Client: Which surface of the target does this binder cover?

Consultant: The edge of a beta sheet and the helices and loops beside it, on TsaE, a tRNA threonylcarbamoyladenosine biosynthesis protein from Gammaproteobacteria. All structures and binding outcomes here are computed predictions, not observations.

Client: The target sequence is: MQALGARLARALQAPPAGGCIIYLHGELGAGKTTLVRAILQGLGVSGRIKSPTYTLVEPYALPGGAMAYHFDLYRLADPEELEFLGVRDYFAADALALVEWPERGEGVLPAADVHIHIRYAEGGEGREVLLTPVAGGRHAWLATV

The starting 63-residue minibinder is: GPGEYIIWRGDRLIPLNEKEFKKFKKKKSEFEKKTPEKEQYKTYSKFMDKFEKELEEERRRNR

Predicted starting complex, target first:
Amino acid sequence: MQALGARLARALQAPPAGGCIIYLHGELGAGKTTLVRAILQGLGVSGRIKSPTYTLVEPYALPGGAMAYHFDLYRLADPEELEFLGVRDYFAADALALVEWPERGEGVLPAADVHIHIRYAEGGEGREVLLTPVAGGRHAWLATV
Amino acid sequence: GPGEYIIWRGDRLIPLNEKEFKKFKKKKSEFEKKTPEKEQYKTYSKFMDKFEKELEEERRRNR
């Protein structure tokens, strides 16, 4: 997860710079939060990276002035709660949004640019991770991973 | 663009173009239909090993 997170962070910083909406899929404990932390660390977030399980979203200022937002929607009771959080601001054109449990926000969340599916590998400690672009999304950076 | 579909497995990146990804999805669907759900967890690694081998062979033939 650390090596993959570092590679994704490097690719996300490559020109052309821009925002991205990334949905993370996987069972509880599959490694979604671990990968998010690795990406944020690779983007230069220093200091405490907090789990947003109870707050639903945690903001991070990136070097260079852009924002990253980590969503964990596991505890989201009603998708309309996202409107009370001012969800439009979190998905501004230049923001990086990393969304765990995006199905909980169905109907309110914008379309993803990239999907990440994480699963356990049989007979080992490894993970299999599938990154898929969404048609019309902001995913040119995947070619540089 | 080319190689936008990515599988990370065993600390390796396996970039796939759209044609290769469609083949992967088809073969994965066939594996899931043929393999009882409880056994899929145990045999998925063998499915992936076979897919990677076939992919590498096809790429080698097309050089």
């Amino acid at each position: 997860m650390q090596a993959l997170g570092a590679r994704l962070a490097r690719a996300l910083q490559a020109p052309p710079a821009g925002g991205c909406i990334i949905y993370l899929h996987g069972e509880l404990g599959a490694g979604k939060t671990t990968l998010v932390r690795a990406i944020l660390q690779g983007l230069g977030v220093s200091g405490r990276i907090k789990s947003p399980t109870y707050t639903l979203v945690e903001p991070y200022a990136l070097p260079g002035g852009a924002m990253a937002y980590h969503f964990d929607l596991y505890r989201l009771a009603d998708p309309e709660e996202l409107e009370f959080l001012g969800v439009r601001d979190y998905f501004a054109a230049d923001a990086l949004a990393l969304v765990e449990w995006p199905e909980r926000g169905e109907g309110v969340l914008p379309a993803a640019d990239v999907h990440i599916h994480i699963r356990y590998a049989e007979g080992g400690e490894g993970r299999e991770v599938l990154l898929t672009p969404v048609a019309g999304g902001r995913h040119a950076w995947l070619a540089t991973v | 663009g080319p190689g936008e579909y990515i599988i990370w497995r065993g600390d390796r990146l396996i970039p796939l173009n759209e044609k290769e990804f469609k083949k992967f999805k088809k073969k994965k669907s066939e594996f899931e239909k043929k393999t009882p759900e409880k056994e899929q967890y145990k045999t998925y690694s063998k499915f992936m090993d076979k897919f990677e081998k076939e992919l590498e062979e096809e790429r080698r033939r097309n050089r």

Each candidate is made from the best design so far, the template, and compared with it. At the start, binder Arg9 forms a salt bridge with target Glu128, and binder Tyr44 rests against target Arg119 and Glu128. How do R9E and Y44F together affect complex formation?

Consultant: It is predicted to be strongly disfavoured, with no reliable bound arrangement. Glutamate probably repels target Glu128, and phenylalanine removes a hydroxyl beside charged residues, but their effects can't be separated.

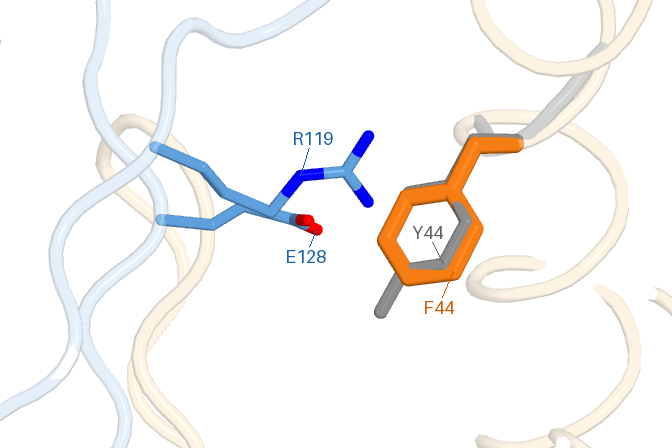
Y44F laid onto the template's pose near target Arg119 and Glu128, with the old side chain gray, the new one orange and target residues blue. Here and below, any dashes link polar atoms that lie close in one sampled model; the discussion ignores those that don't recur across predictions.

Client: Binder Glu4, in a loop, hydrogen-bonds to target His139. What's the binding verdict on E4D?

Consultant: Unfavourable: weaker predicted binding. Aspartate only grazes target Leu131, Pro133 and Leu142. It keeps the charge but is probably too short to keep the hydrogen bond.

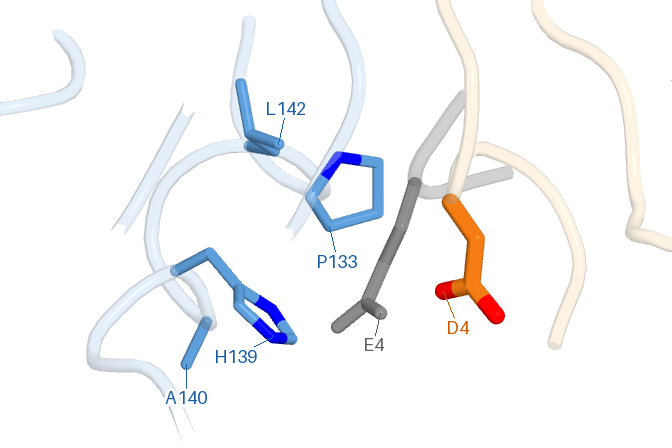
E4D with target Pro133, His139, Ala140 and Leu142.

Client: On the binder's first strand, Tyr5 lies against target Thr132 and Pro133. Binder Trp8 contacts target Ala3, Leu4, Arg7 and Val129, pairing backbones with that valine. What do Y5L and W8R, plus Y44L beside target Arg119 and Glu128, do to affinity?

Consultant: They lower predicted affinity sharply, and the binder's placement becomes uncertain. Three aromatic side chains go at once, and arginine brings charge to a largely nonpolar patch. Any of these could contribute.

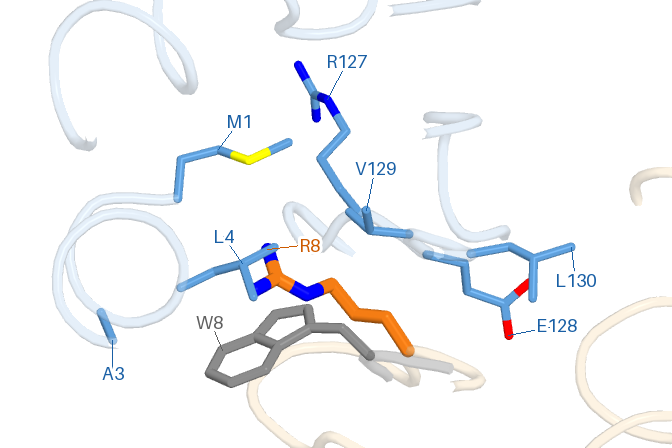
W8R laid onto the template's pose near target Ala3, Leu4 and Val129.

Client: Met48, in the binder's second helix, only brushes target Glu128. Does M48S compromise recognition?

Consultant: Yes, predicted recognition suffers, and no dependable pose emerges. So faint a contact doesn't explain that. Methionine may support the binder's own fold in a way small, polar serine cannot.

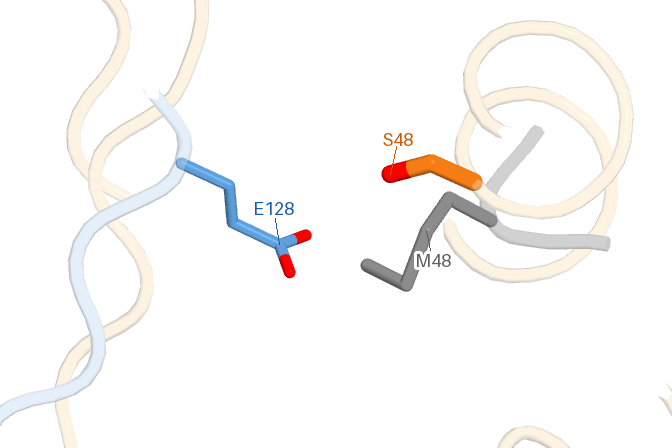
M48S with target Glu128.

Client: Binder Ile6 pairs backbones with target Leu131 and nestles among target Leu131, Leu142 and Val145. Binder Ile7 skims target Val129 and Leu130, while Phe21, in the binder's first helix, meets target Leu130 and Thr132. Would I6V, I7V and F21Y mature affinity?

Consultant: No, they erode predicted affinity badly, leaving no trustworthy pose. The valines may fill less of the nonpolar surface, and tyrosine's hydroxyl may be awkward to bury. This candidate can't distinguish those explanations.

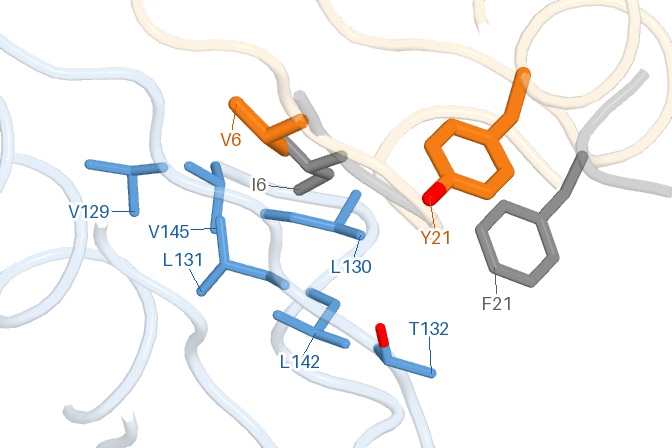
I6V and F21Y with target Leu130, Leu131, Thr132, Leu142 and Val145.

Client: Leu13, on the binder's second strand, touches target Arg7 and Val145, near binder Trp8's patch around target Leu4 and Val129. What do you expect for complex formation with W8R and L13P?

Consultant: It is predicted to be heavily disfavoured, with no clear binding mode. Arginine again seems ill suited to that patch, and proline, lacking a backbone NH, could distort the binder's sheet.

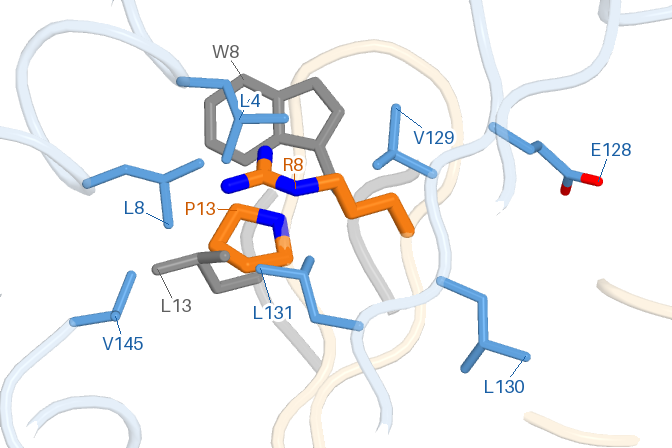
W8R and L13P laid onto the template's pose near target Leu4, Val129 and Val145.

Client: What's the verdict on I6L alone, where the isoleucine sits among target Leu131, Leu142 and Val145?

Consultant: Favourable: stronger predicted binding, and this becomes the template. Leucine keeps the same partners and backbone hydrogen bond, so the contacts don't explain the gain. Branching farther from the backbone may fit this hydrophobic pocket better.

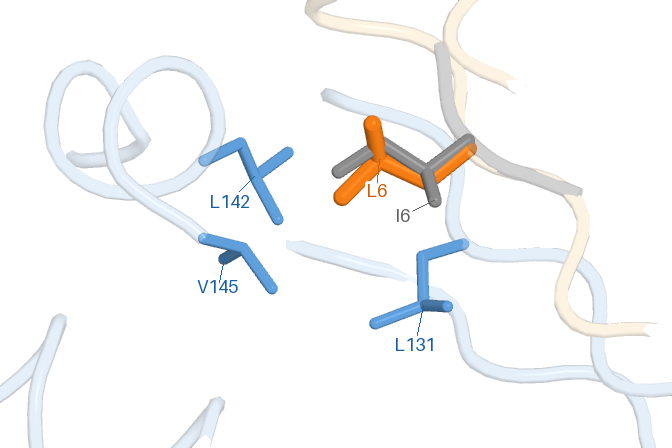
I6L with target Leu131, Leu142 and Val145.

Client: Binder Trp8 spans target Ala3, Leu4, Arg7 and Val129, whereas binder Thr43, in the second helix, has no lasting target contact. What do W8M and T43N do to affinity?

Consultant: They lower it greatly in the prediction, with no reliable pose. Methionine is nonpolar but may be no substitute for a broad, flat ring. Asparagine could also weaken the helix.

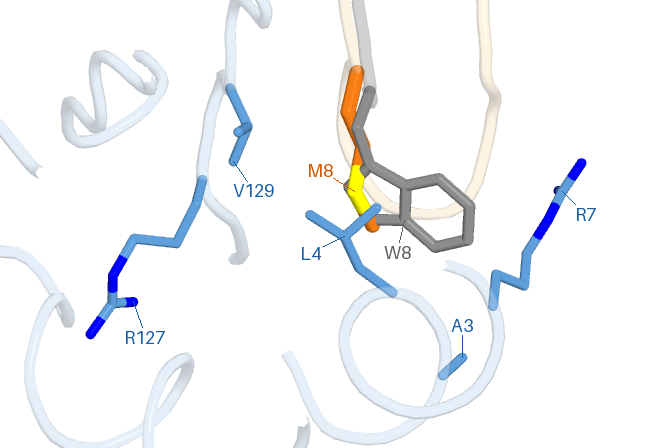
W8M with target Ala3, Leu4, Arg7, Arg127 and Val129.

Client: In the binder's first helix, Lys28 sits near the like-charged target Arg119, and Lys34 has no steady partner. Binder Tyr44 contacts target Arg119 and Glu128, now hydrogen-bonding to the latter. Do K28Y, K34S and Y44L compromise recognition?

Consultant: Yes, severely in the model, and the bound geometry is uncertain. Losing the ring and hydroxyl at binder position 44 plausibly outweighs any relief of repulsion, though that change isn't isolated.

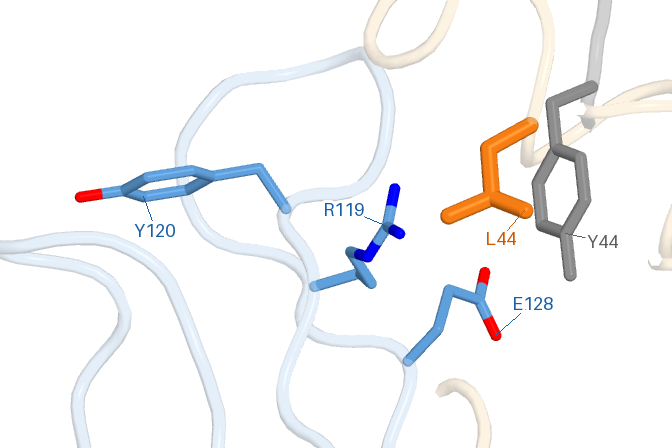
Y44L with target Arg119, Tyr120 and Glu128.

Client: Binder Tyr5 covers target Thr132 and Pro133, while binder Glu32, in the first helix, makes no stable target contact. Would Y5Q with E32H be affinity-maturing?

Consultant: No, predicted affinity falls steeply, and no convincing complex emerges. Flexible, polar glutamine probably can't replace a ring lying against proline, although the histidine may contribute.

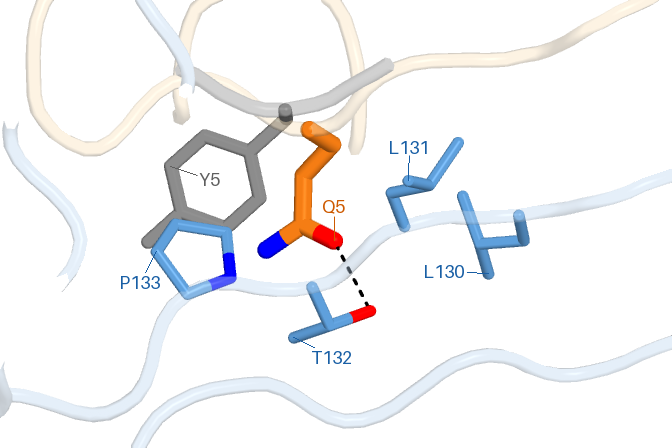
Y5Q with target Leu130, Leu131, Thr132 and Pro133.

Client: Tyr41, in the binder's second helix, just reaches target Glu122. How does Y41E affect complex formation?

Consultant: It is predicted to be essentially unaffected, so the template stays. Glutamate merely brushes target Gly123, suggesting that neither side chain contributes much here.

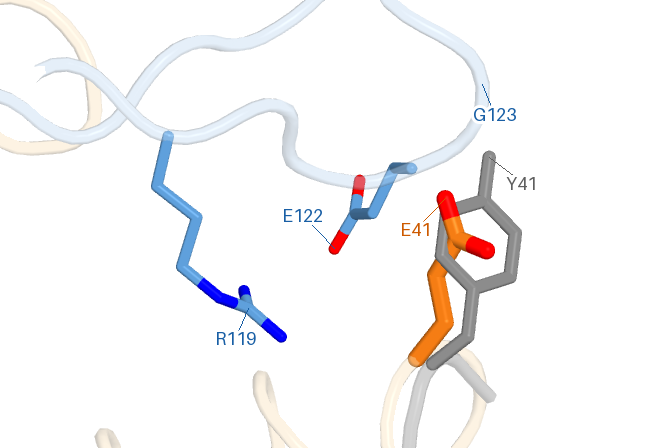
Y41E with target Arg119, Glu122 and Gly123.

Client: Binder Leu6 occupies the pocket of target Leu131, Leu142 and Val145. What's the verdict on L6F?

Consultant: Unfavourable: much weaker predicted binding, without a dependable pose. The rigid ring is probably too bulky to fit while the strands stay paired.

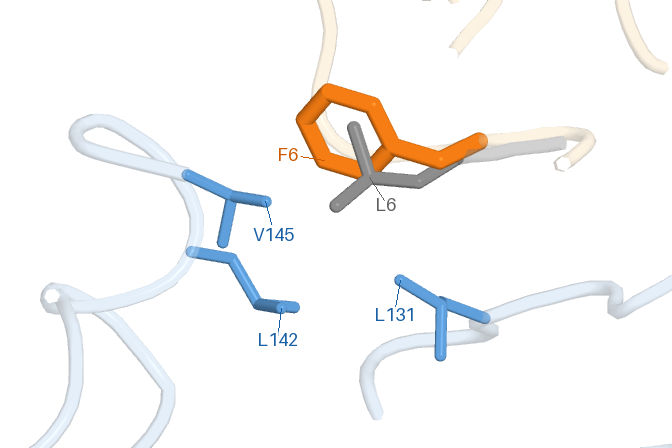
L6F with target Leu131, Leu142 and Val145.

Client: Binder Glu4 now only skims target Leu131, Pro133, His139, Leu142 and Ala143. Binder Gly10, also in a loop, has no steady target contact. What do E4V and G10N do to affinity?

Consultant: They raise predicted affinity, and both enter the template. Valine settles against target Leu142 and Ala143, nonpolar partners that likely suit it better than they suit glutamate. Asparagine finds no lasting partner but might help the binder's turn, so the credit is unresolved.

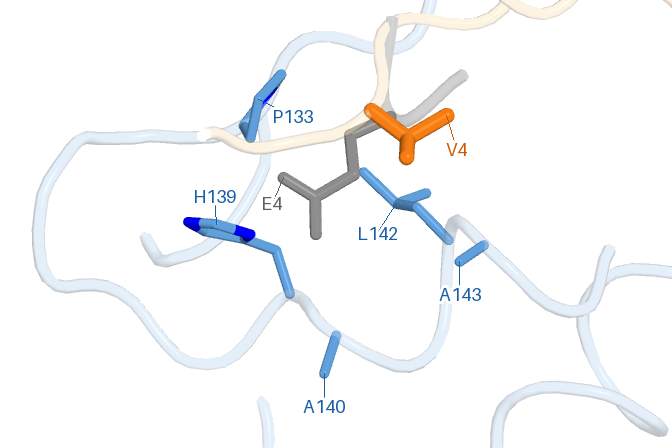
E4V with target Pro133, His139, Leu142 and Ala143.

Client: Does L6V compromise recognition, given that the leucine touches target Leu131, Leu142 and Val145?

Consultant: Yes, predicted recognition is far poorer. Valine keeps the backbone bond and packing with target Leu131 but loses the other two partners, and binder Phe21 loses target Thr132. Valine appears too short to fill the pocket.

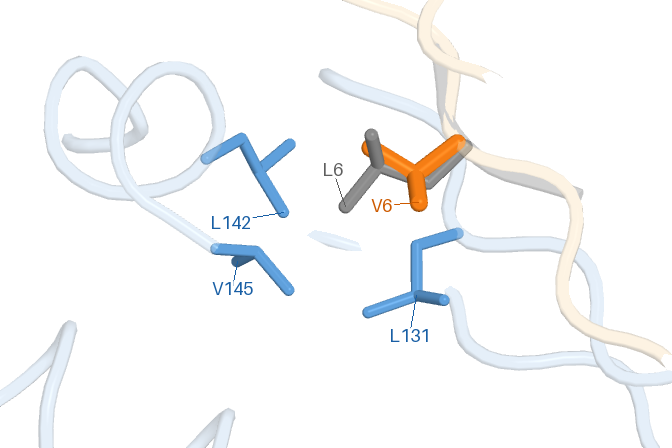
L6V with target Leu131, Leu142 and Val145.

Client: Binder Gly3, in a loop, grazes target Pro133 and His139. Binder Pro15, on the second strand, has no steady partner, and binder Tyr41 brushes target Glu122. Would G3L, P15R and Y41E mature affinity?

Consultant: Yes, predicted affinity improves, and all three join the template. Leucine rests on target Pro133. Arginine hydrogen-bonds to the backbone of target Val145, despite lying near the positive target Arg7, and glutamate lies against the like-charged target Glu122. Since Y41E alone is neutral on an earlier template, the other changes are likelier contributors, but neither is isolated.

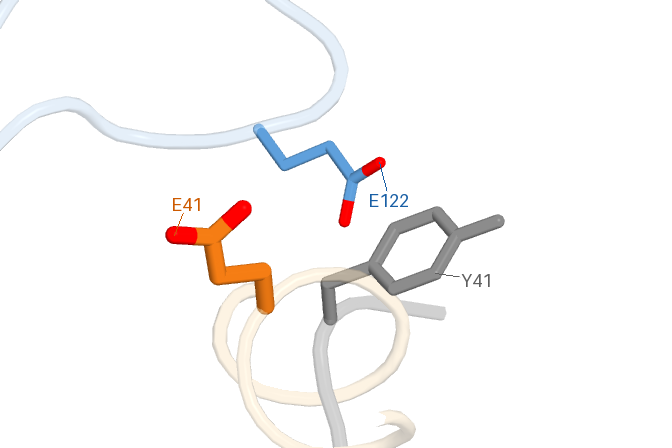
Y41E with target Glu122.

Client: Binder Tyr5 still covers target Thr132 and Pro133, and binder Glu41 adjoins target Glu122. What happens to complex formation with Y5L and E41K?

Consultant: It is predicted to be strongly disfavoured. Leucine keeps target Thr132 but loses Pro133, and binder Val4 leaves target Leu142 and Ala143. Binder Ile7 shifts from target Glu128 to Leu130. Salt bridges appear from binder Lys41 to target Glu27 and from binder Arg9 to target Glu128, but apparently can't repay the lost packing. Either change could drive the rearrangement.

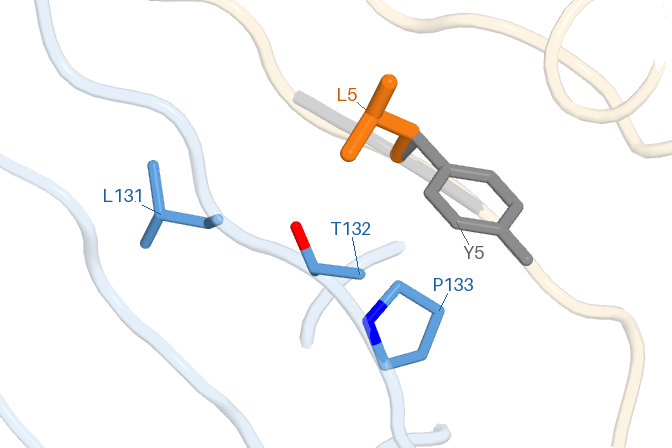
Y5L with target Leu131, Thr132 and Pro133.

Client: Binder Tyr44 lies against target Arg119 and hydrogen-bonds to target Glu128, while binder Lys28 and Ser45 have no steady partners in this template. What's the verdict on K28G, Y44M and S45N?

Consultant: Unfavourable: far weaker predicted binding. Methionine scarcely reaches target Arg119, asparagine only grazes target Glu122, and binder Ile7 loses target Glu128. The missing tyrosine is a plausible cause, though glycine could also loosen the binder's first helix.

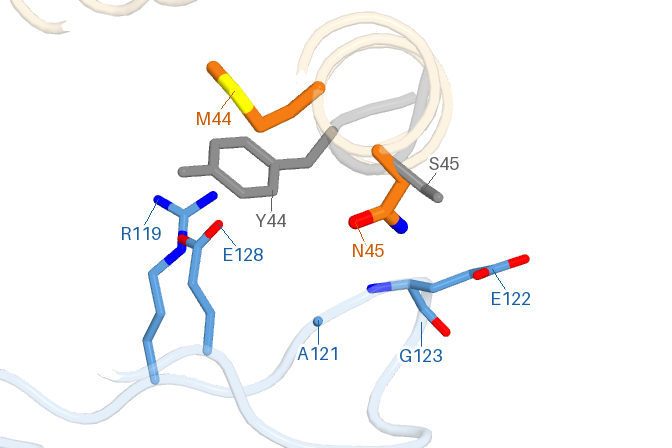
Y44M and S45N with target Arg119, Glu122 and Glu128.

Client: Which design is best overall?

Consultant: The one carrying G3L, E4V, I6L, G10N, P15R and Y41E. It is predicted to bind far better than the start, with a confidently modelled interface: GPLVYLIWRNDRLIRLNEKEFKKFKKKKSEFEKKTPEKEQEKTYSKFMDKFEKELEEERRRNR

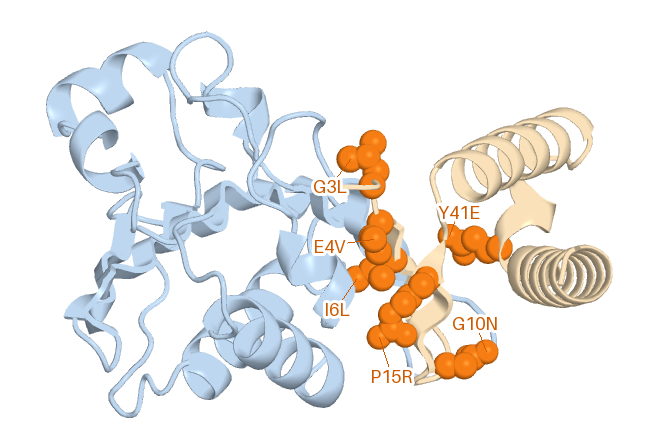
The final complex, with the target pale blue, the binder pale orange and side chains that differ from the start as orange spheres.

Client: So what does this target want from a binder?

Consultant: The predictions favour a strand that extends the target's sheet, with binder positions 6 and 8 hydrogen-bonding to the backbones of target Leu131 and Val129. The clearest preference is leucine at binder position 6: isoleucine does less well, and the smaller valine and larger phenylalanine do far worse.

They also favour keeping the binder's aromatics: Tyr5 over target Pro133, Trp8 against target Leu4 and Val129, Phe21 on target Leu130, and Tyr44 beside target Arg119 and Glu128. Nonpolar side chains at binder positions 3, 4 and 13 extend the packing, and binder Arg15 adds a hydrogen bond. All that evidence comes from combined changes, so it is less certain.

The predictions argue against trading those rings for smaller or charged side chains, putting proline at binder position 13 or an acid at 9, and giving up packing for salt bridges. They also favour keeping binder Met48, even though it hardly touches the target.